The target is a transposase IS200-like domain-containing protein from Aquirufa: MNMSDSLIQIYVHAVWTTKNREPFILPELKDPLCKHIQAELEKMNCQLIIINSMPNRIHCLFSICSTKSISFIIKQIKGSSSRYINLQYSPPNKLEWQIGYAAFSVSKLALNKVYEYIKFQHDIHGFKSMDNK

The starting binder is an antibody Fv, numbered sequentially along each chain: VH: DVQLQESGPSLVKPSQTLSLTCSVTGDSITSGDWSWIRKFPGNRLEYMGFVTDDGDTYYNPSLKSRISITRDTSKNQYYLDLNSVTTEDTATYYCANRFLYYWGQGTLVTVSA VL: DIVLTQSPATLSVTPGNSVSLSCRASQSVLSLLHWYQQKSHESPRLLIKYATELESGIPSRFSGSGSGTDFTLSINSVETEDFGMYFCQQSLYQPLTFGGGTKLEIK

Predicted complex (target, then binder):
Amino acid sequence: MNMSDSLIQIYVHAVWTTKNREPFILPELKDPLCKHIQAELEKMNCQLIIINSMPNRIHCLFSICSTKSISFIIKQIKGSSSRYINLQYSPPNKLEWQIGYAAFSVSKLALNKVYEYIKFQHDIHGFKSMDNK
Amino acid sequence: DVQLQESGPSLVKPSQTLSLTCSVTGDSITSGDWSWIRKFPGNRLEYMGFVTDDGDTYYNPSLKSRISITRDTSKNQYYLDLNSVTTEDTATYYCANRFLYYWGQGTLVTVSA
Amino acid sequence: DIVLTQSPATLSVTPGNSVSLSCRASQSVLSLLHWYQQKSHESPRLLIKYATELESGIPSRFSGSGSGTDFTLSINSVETEDFGMYFCQQSLYQPLTFGGGTKLEIK
């Protein structure tokens, strides 16, 4: 009686930044940071679809599970990832996240558009900079 | 480190309920979501459903009226019940975690009069 | 449901040669396409996740490519231990679905 049949297909685009938008995410830290976040999402039974790191922010698209709130998921990711990076890599500037985040629901029809936006986030900035110079 | 083992009868008669057990070792079943998958003769794989760390379930719509996935956290086991079976339910049944990283070795269940 | 179509159904190869296996999705699954190997009397084994990411412990002769609807598993210099079934699986949409498989056999 307590077991229910549920279908959850909810997709979230989350964005958060480093404290004061400082460029704390050095190039060599991007891959270990992103892989850590993927592992944390999987521990919470959420599937990462794509993640991209800028020097001062993270864009993450994932599916959400029914048992945890968006705020819990993002709080866990932010706390765990800063601890991991600081302990394992001891960067010259300690990684600190800004309080807060943005989270947007993503419809099934918009998935490809958001995926491409995240995939090319850094490329878009670089391309625009070269074009405007 | 996580191991899964299917158990249950290898022969079930049509119209009966197919009941299987998955025993999980190396991790608690409350730490993740757990799935059932089956492979038919001819190598077609079908995802059947899962049970969550809170005990909620998802069932493939193709099976929704016949399938039940339950668990017993004290035994670290979860279960498959498939009602009203026919010969078309003859398959090898696998348990796995939600992301299908860890699979049991599979158990063949034949549905025959 | 997302249909995954694998081709060829059977691929005969002499050990030492290289092969490519195809998986096509009925609609985009982005990069959420995973590859499994299943040898006779064994359970499926994850080889590649997210189209291109080699799973830990899998030989580097395996590689994956593609995104969206067209995906390829490549095996460079096939070894005798590689013969068996290969399945693709998508994880973007529920229910999860598998391809029909490609049988890799000795020529």

The site spans a target strand from Cys46 to Ile49, helices bearing Glu42 and Lys108 to Tyr115, and residues near the N-terminus and Thr67. The heavy chain lies over Glu42 and Asn45, while the light chain covers Ile49 and Leu111. Below, binder residues carry a chain name, and all other residues are the target's. Every structure and binding verdict here comes from computation, with nothing measured experimentally.

What happens with heavy-chain T57R and light-chain Y93K? The pair is predicted to diminish binding sharply. Heavy-chain Thr57 hydrogen-bonds to the backbone of Ser4 and Ser6, whereas arginine only rests against Ser4. Light-chain Tyr93 lies against Lys108 and Leu111, and lysine gives up both, perhaps repelled by Lys108. The start remains the working design.

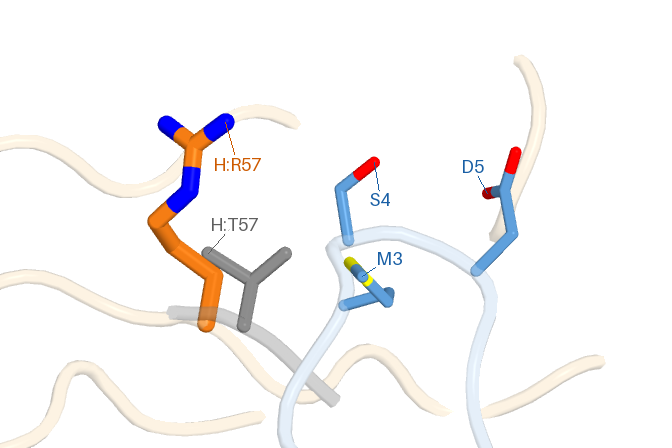
Heavy-chain T57R beside target Met3, Ser4 and Asp5, with the old side chain gray, the new one orange and target residues blue. Throughout, dashed lines are the polar contacts of just the one model drawn; the text follows the consensus of the predictions, so the two can differ.

How do heavy-chain G55S and light-chain Y50L fare? The calculation strongly disfavors them. Heavy-chain position 55 makes no lasting contact either way. Light-chain Tyr50, however, hydrogen-bonds to the Leu48 backbone, which leucine's side chain cannot do, making that loss the likelier cause.

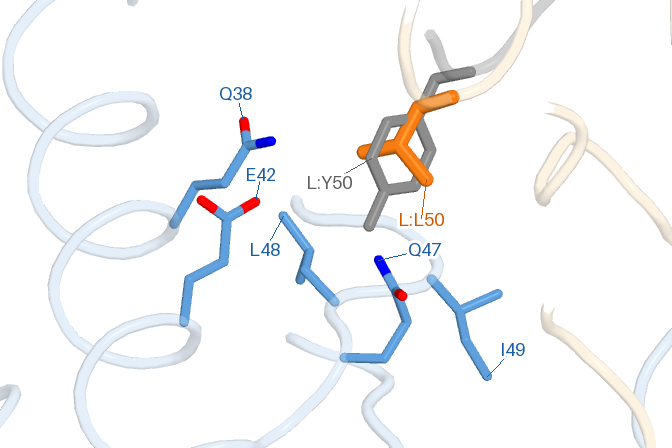
Light-chain Y50L near target Gln38, Glu42, Gln47, Leu48 and Ile49.

What about heavy-chain G55E with light-chain Y50F/E53K/Y93K? This variant is predicted to bind far more weakly. It cannot be placed reliably on the target, so contacts offer no explanation. Chemically, it removes the hydroxyl of light-chain Tyr50 and again puts lysine where a ring met Lys108.

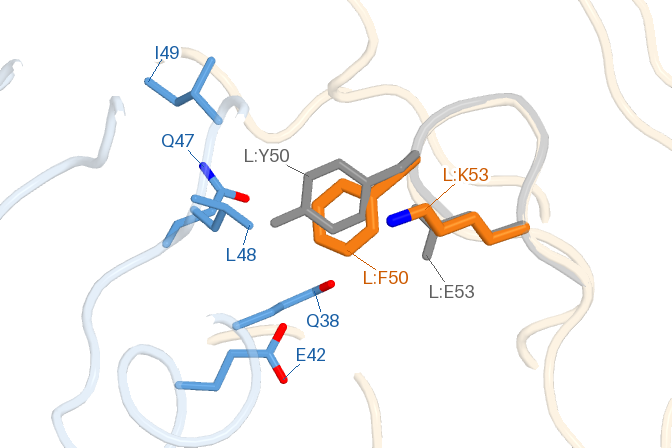
Light-chain Y50F/E53K laid onto the earlier design's pose, near target Gln38, Glu42, Gln47, Leu48 and Ile49.

Does light-chain S31G/Q94T change anything? It is predicted to be harmless, with no clear gain, and is not kept. Light-chain Ser31 gives up its hydrogen bond to Tyr115, and threonine only grazes Gln9 where light-chain Gln94 held Leu7 and Gln9. A new bond from heavy-chain Arg98 to the Asn45 backbone may compensate.

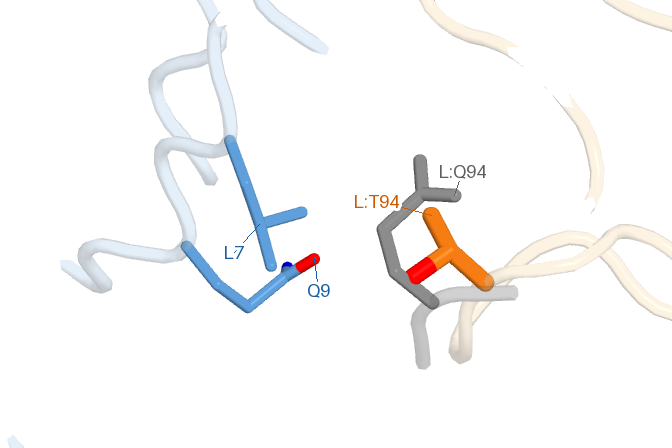
Light-chain Q94T beside target Leu7 and Gln9.

What follows from heavy-chain R98K and light-chain Y93F? They are predicted to boost binding, and both enter the working design. The lysine hydrogen-bonds to the backbone of Asn45, a residue the arginine only brushed. Phenylalanine keeps the contacts with Lys108 and Leu111, suggesting that the ring suffices without a hydroxyl. Neither replacement can be credited alone.

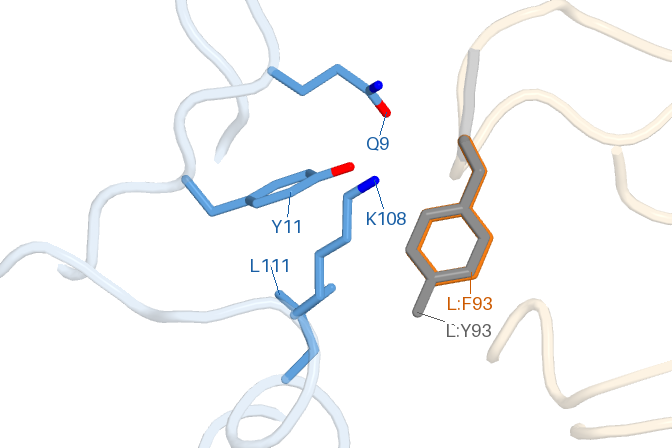
Light-chain Y93F among target Gln9, Tyr11, Lys108 and Leu111.

How does the design respond to heavy-chain Y58A and light-chain L32S? They are expected to reduce affinity greatly. Alanine loses the packing of heavy-chain Tyr58 against Leu7, and serine hardly reaches Ile49, where light-chain Leu32 covered both Gln47 and Ile49. Some contacts form elsewhere, but small side chains probably leave these greasy surfaces poorly covered.

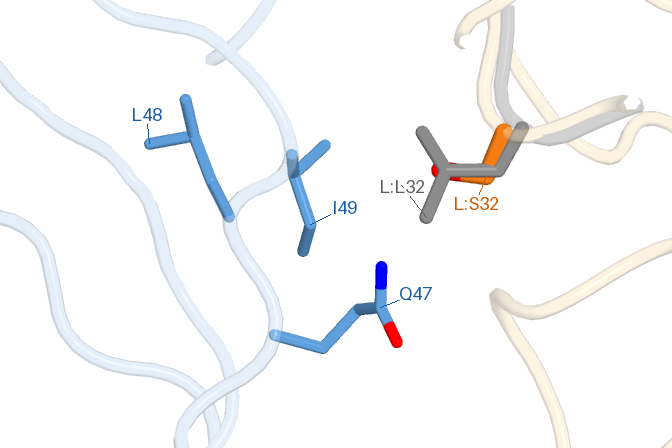
Light-chain L32S beside target Gln47, Leu48 and Ile49.

And heavy-chain Y58W with light-chain L30I? The calculation disfavors this pair. Tryptophan keeps Leu7 and adds Ser6, while isoleucine keeps Tyr115 but trades Asn112 for Ile49. Hydrogen bonds also shift: heavy-chain Lys98 releases Asn45 and light-chain Ser31 releases Tyr115, as others form to Asn112 and Glu42. This mixed exchange leaves the cause unclear.

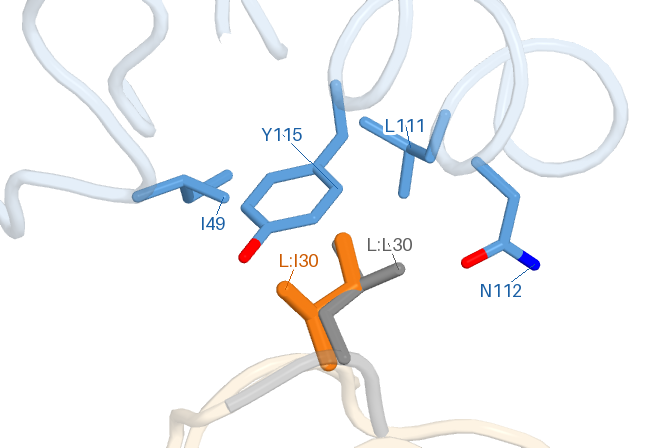
Light-chain L30I near target Ile49, Leu111, Asn112 and Tyr115.

What do heavy-chain K98Y and light-chain S31E do? They are predicted to be very harmful, and no dependable bound arrangement emerges. The old side chains hydrogen-bond to Asn45 and Tyr115, respectively. A rigid ring and a larger, charged group may fit those places badly, though no contacts confirm it.

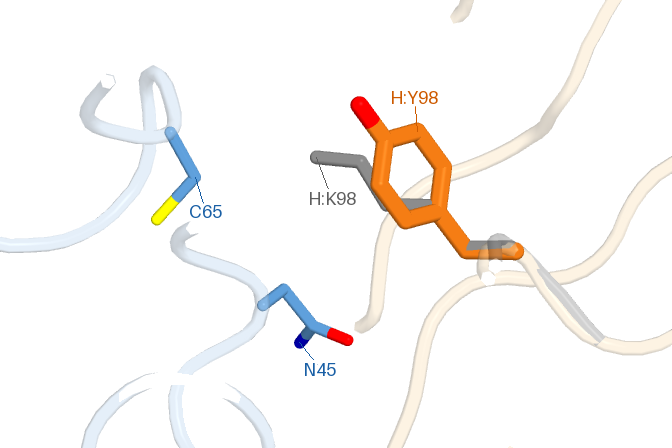
Heavy-chain K98Y laid onto the earlier design's pose, near target Asn45 and Cys65.

Where does light-chain L92W/F93L lead? The variant is predicted to bind much more weakly, and its position on the target is uncertain. In the working design, light-chain Leu92 nestles against Ile49 and Leu111, with light-chain Phe93 covering Lys108 and Leu111. Tryptophan could crowd this patch, while leucine lacks the ring's broad face.

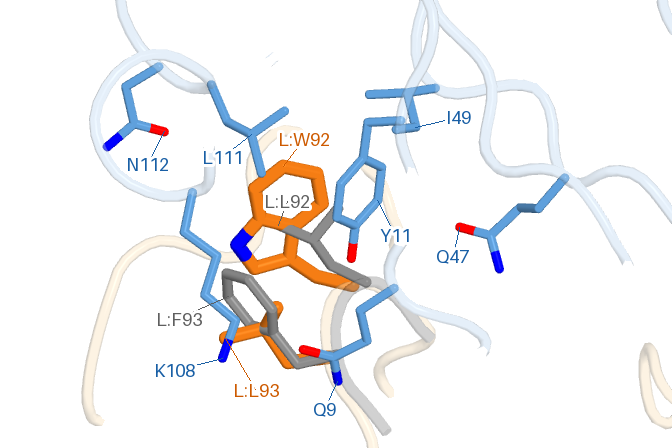
Light-chain L92W/F93L with target Gln9, Tyr11, Gln47, Ile49, Lys108, Leu111 and Asn112.

What is the effect of heavy-chain G32L/D53W/D54A and light-chain S28T? The set is expected to reduce affinity. Tryptophan still hydrogen-bonds to Thr67 but cannot keep the salt bridge from heavy-chain Asp53 to Lys68, and alanine largely withdraws from Thr67. The other replacements remain at the fringe, so the missing acids are plausible causes.

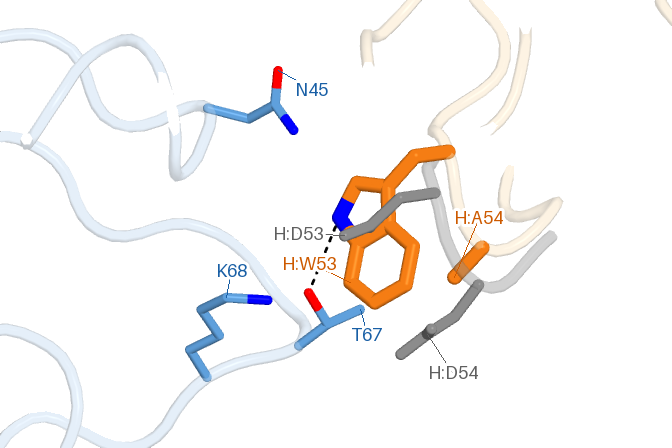
Heavy-chain D53W/D54A near target Asn45, Thr67 and Lys68.

How about heavy-chain D53S/Y101E with light-chain E55A/Q94P? The calculation disfavors them by a wide margin. Heavy-chain Tyr101 touches and hydrogen-bonds to Glu42, so glutamate there sets one negative charge against another, a likely penalty. Serine loses Thr67 and Lys68, proline loses Leu7, and light-chain Tyr50 lets go of the Leu48 backbone. Light-chain position 55 stays out of steady contact.

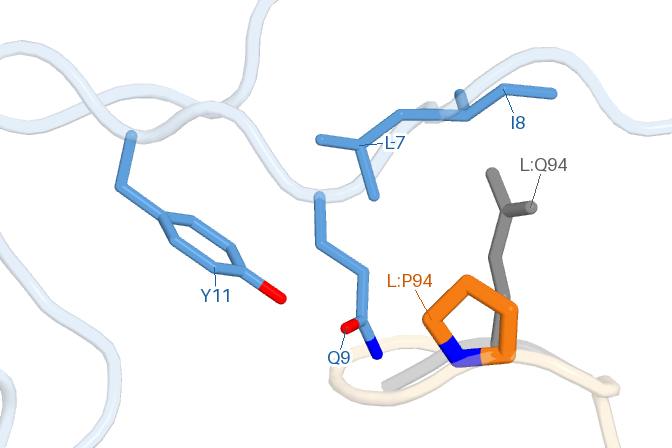
Light-chain Q94P beside target Leu7, Ile8, Gln9 and Tyr11.

What comes of heavy-chain Y59N/F99V/Y101N and light-chain Y50K? They are predicted to diminish binding severely, leaving no trustworthy model of the complex. Each removes an aromatic contact: heavy-chain Tyr59 with Asp5, heavy-chain Phe99 with Glu42 and Asn45 to Gln47, heavy-chain Tyr101 with Glu42, and light-chain Tyr50 with Leu48. Their separate contributions cannot be told apart.

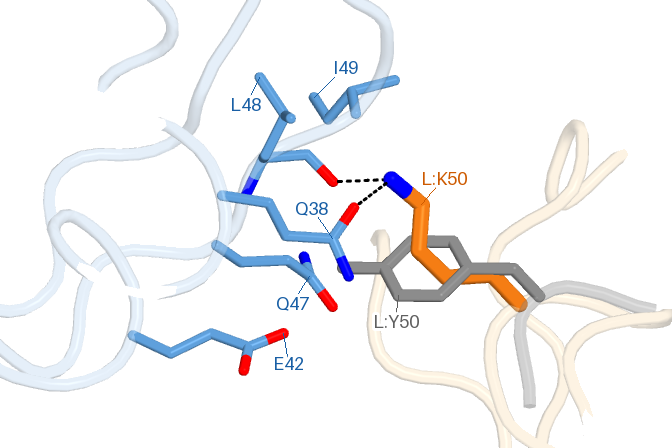
Light-chain Y50K near target Gln38, Glu42, Gln47, Leu48 and Ile49.

Do heavy-chain D56N and light-chain L92M make a difference? Together they are predicted to be harmful. The asparagine stays peripheral, and methionine keeps leucine's contacts while adding packing against Tyr11. The cost may lie elsewhere: heavy-chain Asp33 loses its backbone bond to Asn45, and light-chain Tyr50 moves its hydrogen bond from Leu48 to Glu42.

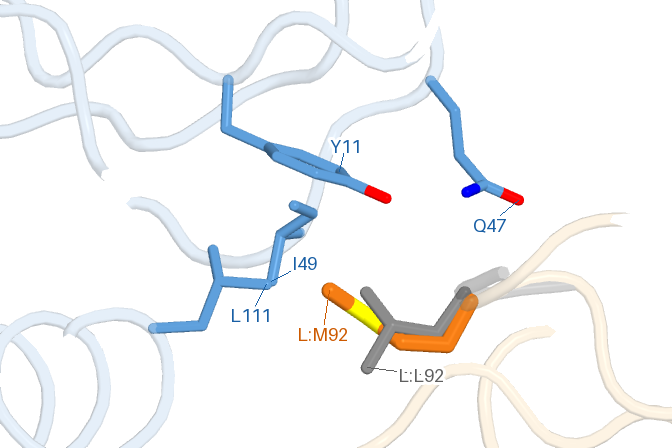
Light-chain L92M among target Tyr11, Gln47, Ile49 and Leu111.

How do heavy-chain D33H and light-chain S31A perform? They are expected to enhance affinity, and the working design adopts both. Heavy-chain Asp33 engaged only Asn45, but histidine hydrogen-bonds to the backbone of Glu42, Lys43 and Asn45. It can donate to carbonyl oxygens at this helix end, as a charged aspartate cannot. That gain, with closer contact between heavy-chain Lys98 and Asn45, may outweigh the lost bonds to Tyr115, Thr67 and Ser6.

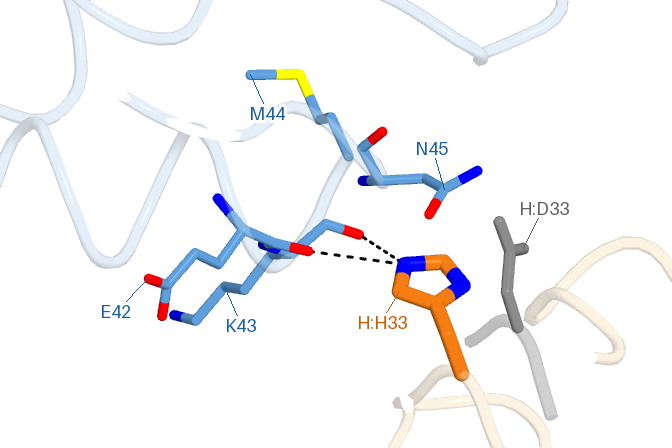
Heavy-chain D33H beside target Glu42, Lys43, Met44 and Asn45.

What results from heavy-chain G32N/T52S/K98R and light-chain Q94V? The variant is predicted to bind more tightly and becomes the working design. Valine preserves glutamine's packing against Leu7 and Gln9 and its backbone bond to Gln9. Arginine still hydrogen-bonds to Asn45, while the asparagine and serine make little or no contact. Heavy-chain His33 gains packing against Lys43, and heavy-chain Phe50 against Asn45, so the benefit may be indirect.

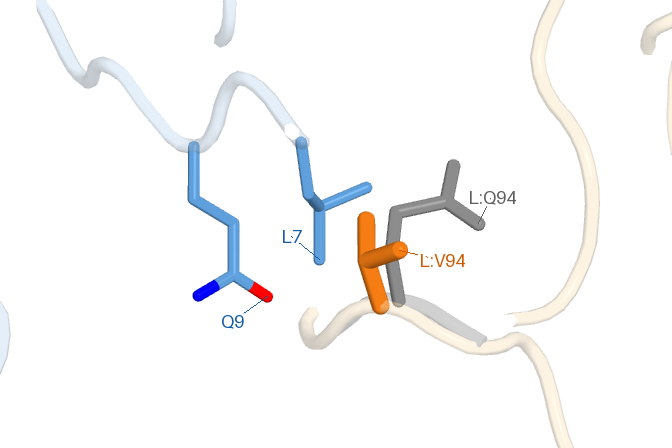
Light-chain Q94V beside target Leu7 and Gln9.

The best design overall carries heavy-chain G32N/D33H/T52S and light-chain S31A/Y93F/Q94V, with heavy-chain position 98 back at arginine. It has a confidently modelled interface and is predicted to bind far more tightly than the start: VH: DVQLQESGPSLVKPSQTLSLTCSVTGDSITSNHWSWIRKFPGNRLEYMGFVSDDGDTYYNPSLKSRISITRDTSKNQYYLDLNSVTTEDTATYYCANRFLYYWGQGTLVTVSA VL: DIVLTQSPATLSVTPGNSVSLSCRASQSVLALLHWYQQKSHESPRLLIKYATELESGIPSRFSGSGSGTDFTLSINSVETEDFGMYFCQQSLFVPLTFGGGTKLEIK

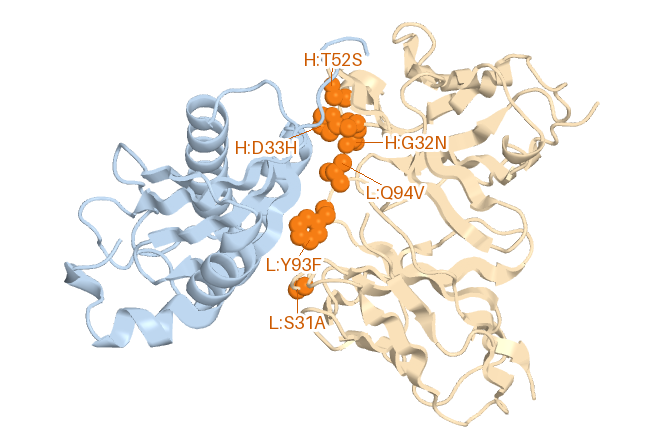
The whole final complex, with the target pale blue, the binder pale orange and side chains that differ from the start as orange spheres.

What, then, does this target want? Since replacements always came in groups, each preference is an inference. Around Glu42 to Gln47, the predictions favor hydrogen-bond donors and rings: heavy-chain His33, lysine or arginine at heavy-chain 98, and heavy-chain Phe99 and Tyr101. They also favor light-chain Tyr50 bonded to the Leu48 backbone.

Across Ile49, Leu111 and Tyr115, the calculations prefer leucines at light-chain 30, 32 and 92, with an aromatic ring at light-chain 93 beside Lys108. Valine at light-chain 94 suits Leu7 and Gln9, and light-chain 31 can be small and uncharged. Designs fare worse in the predictions when they put like charges near Glu42 or Lys108, strip the heavy-chain acids near Thr67 and Lys68, shrink the nonpolar side chains that cover the site, or place tryptophan at light-chain 92.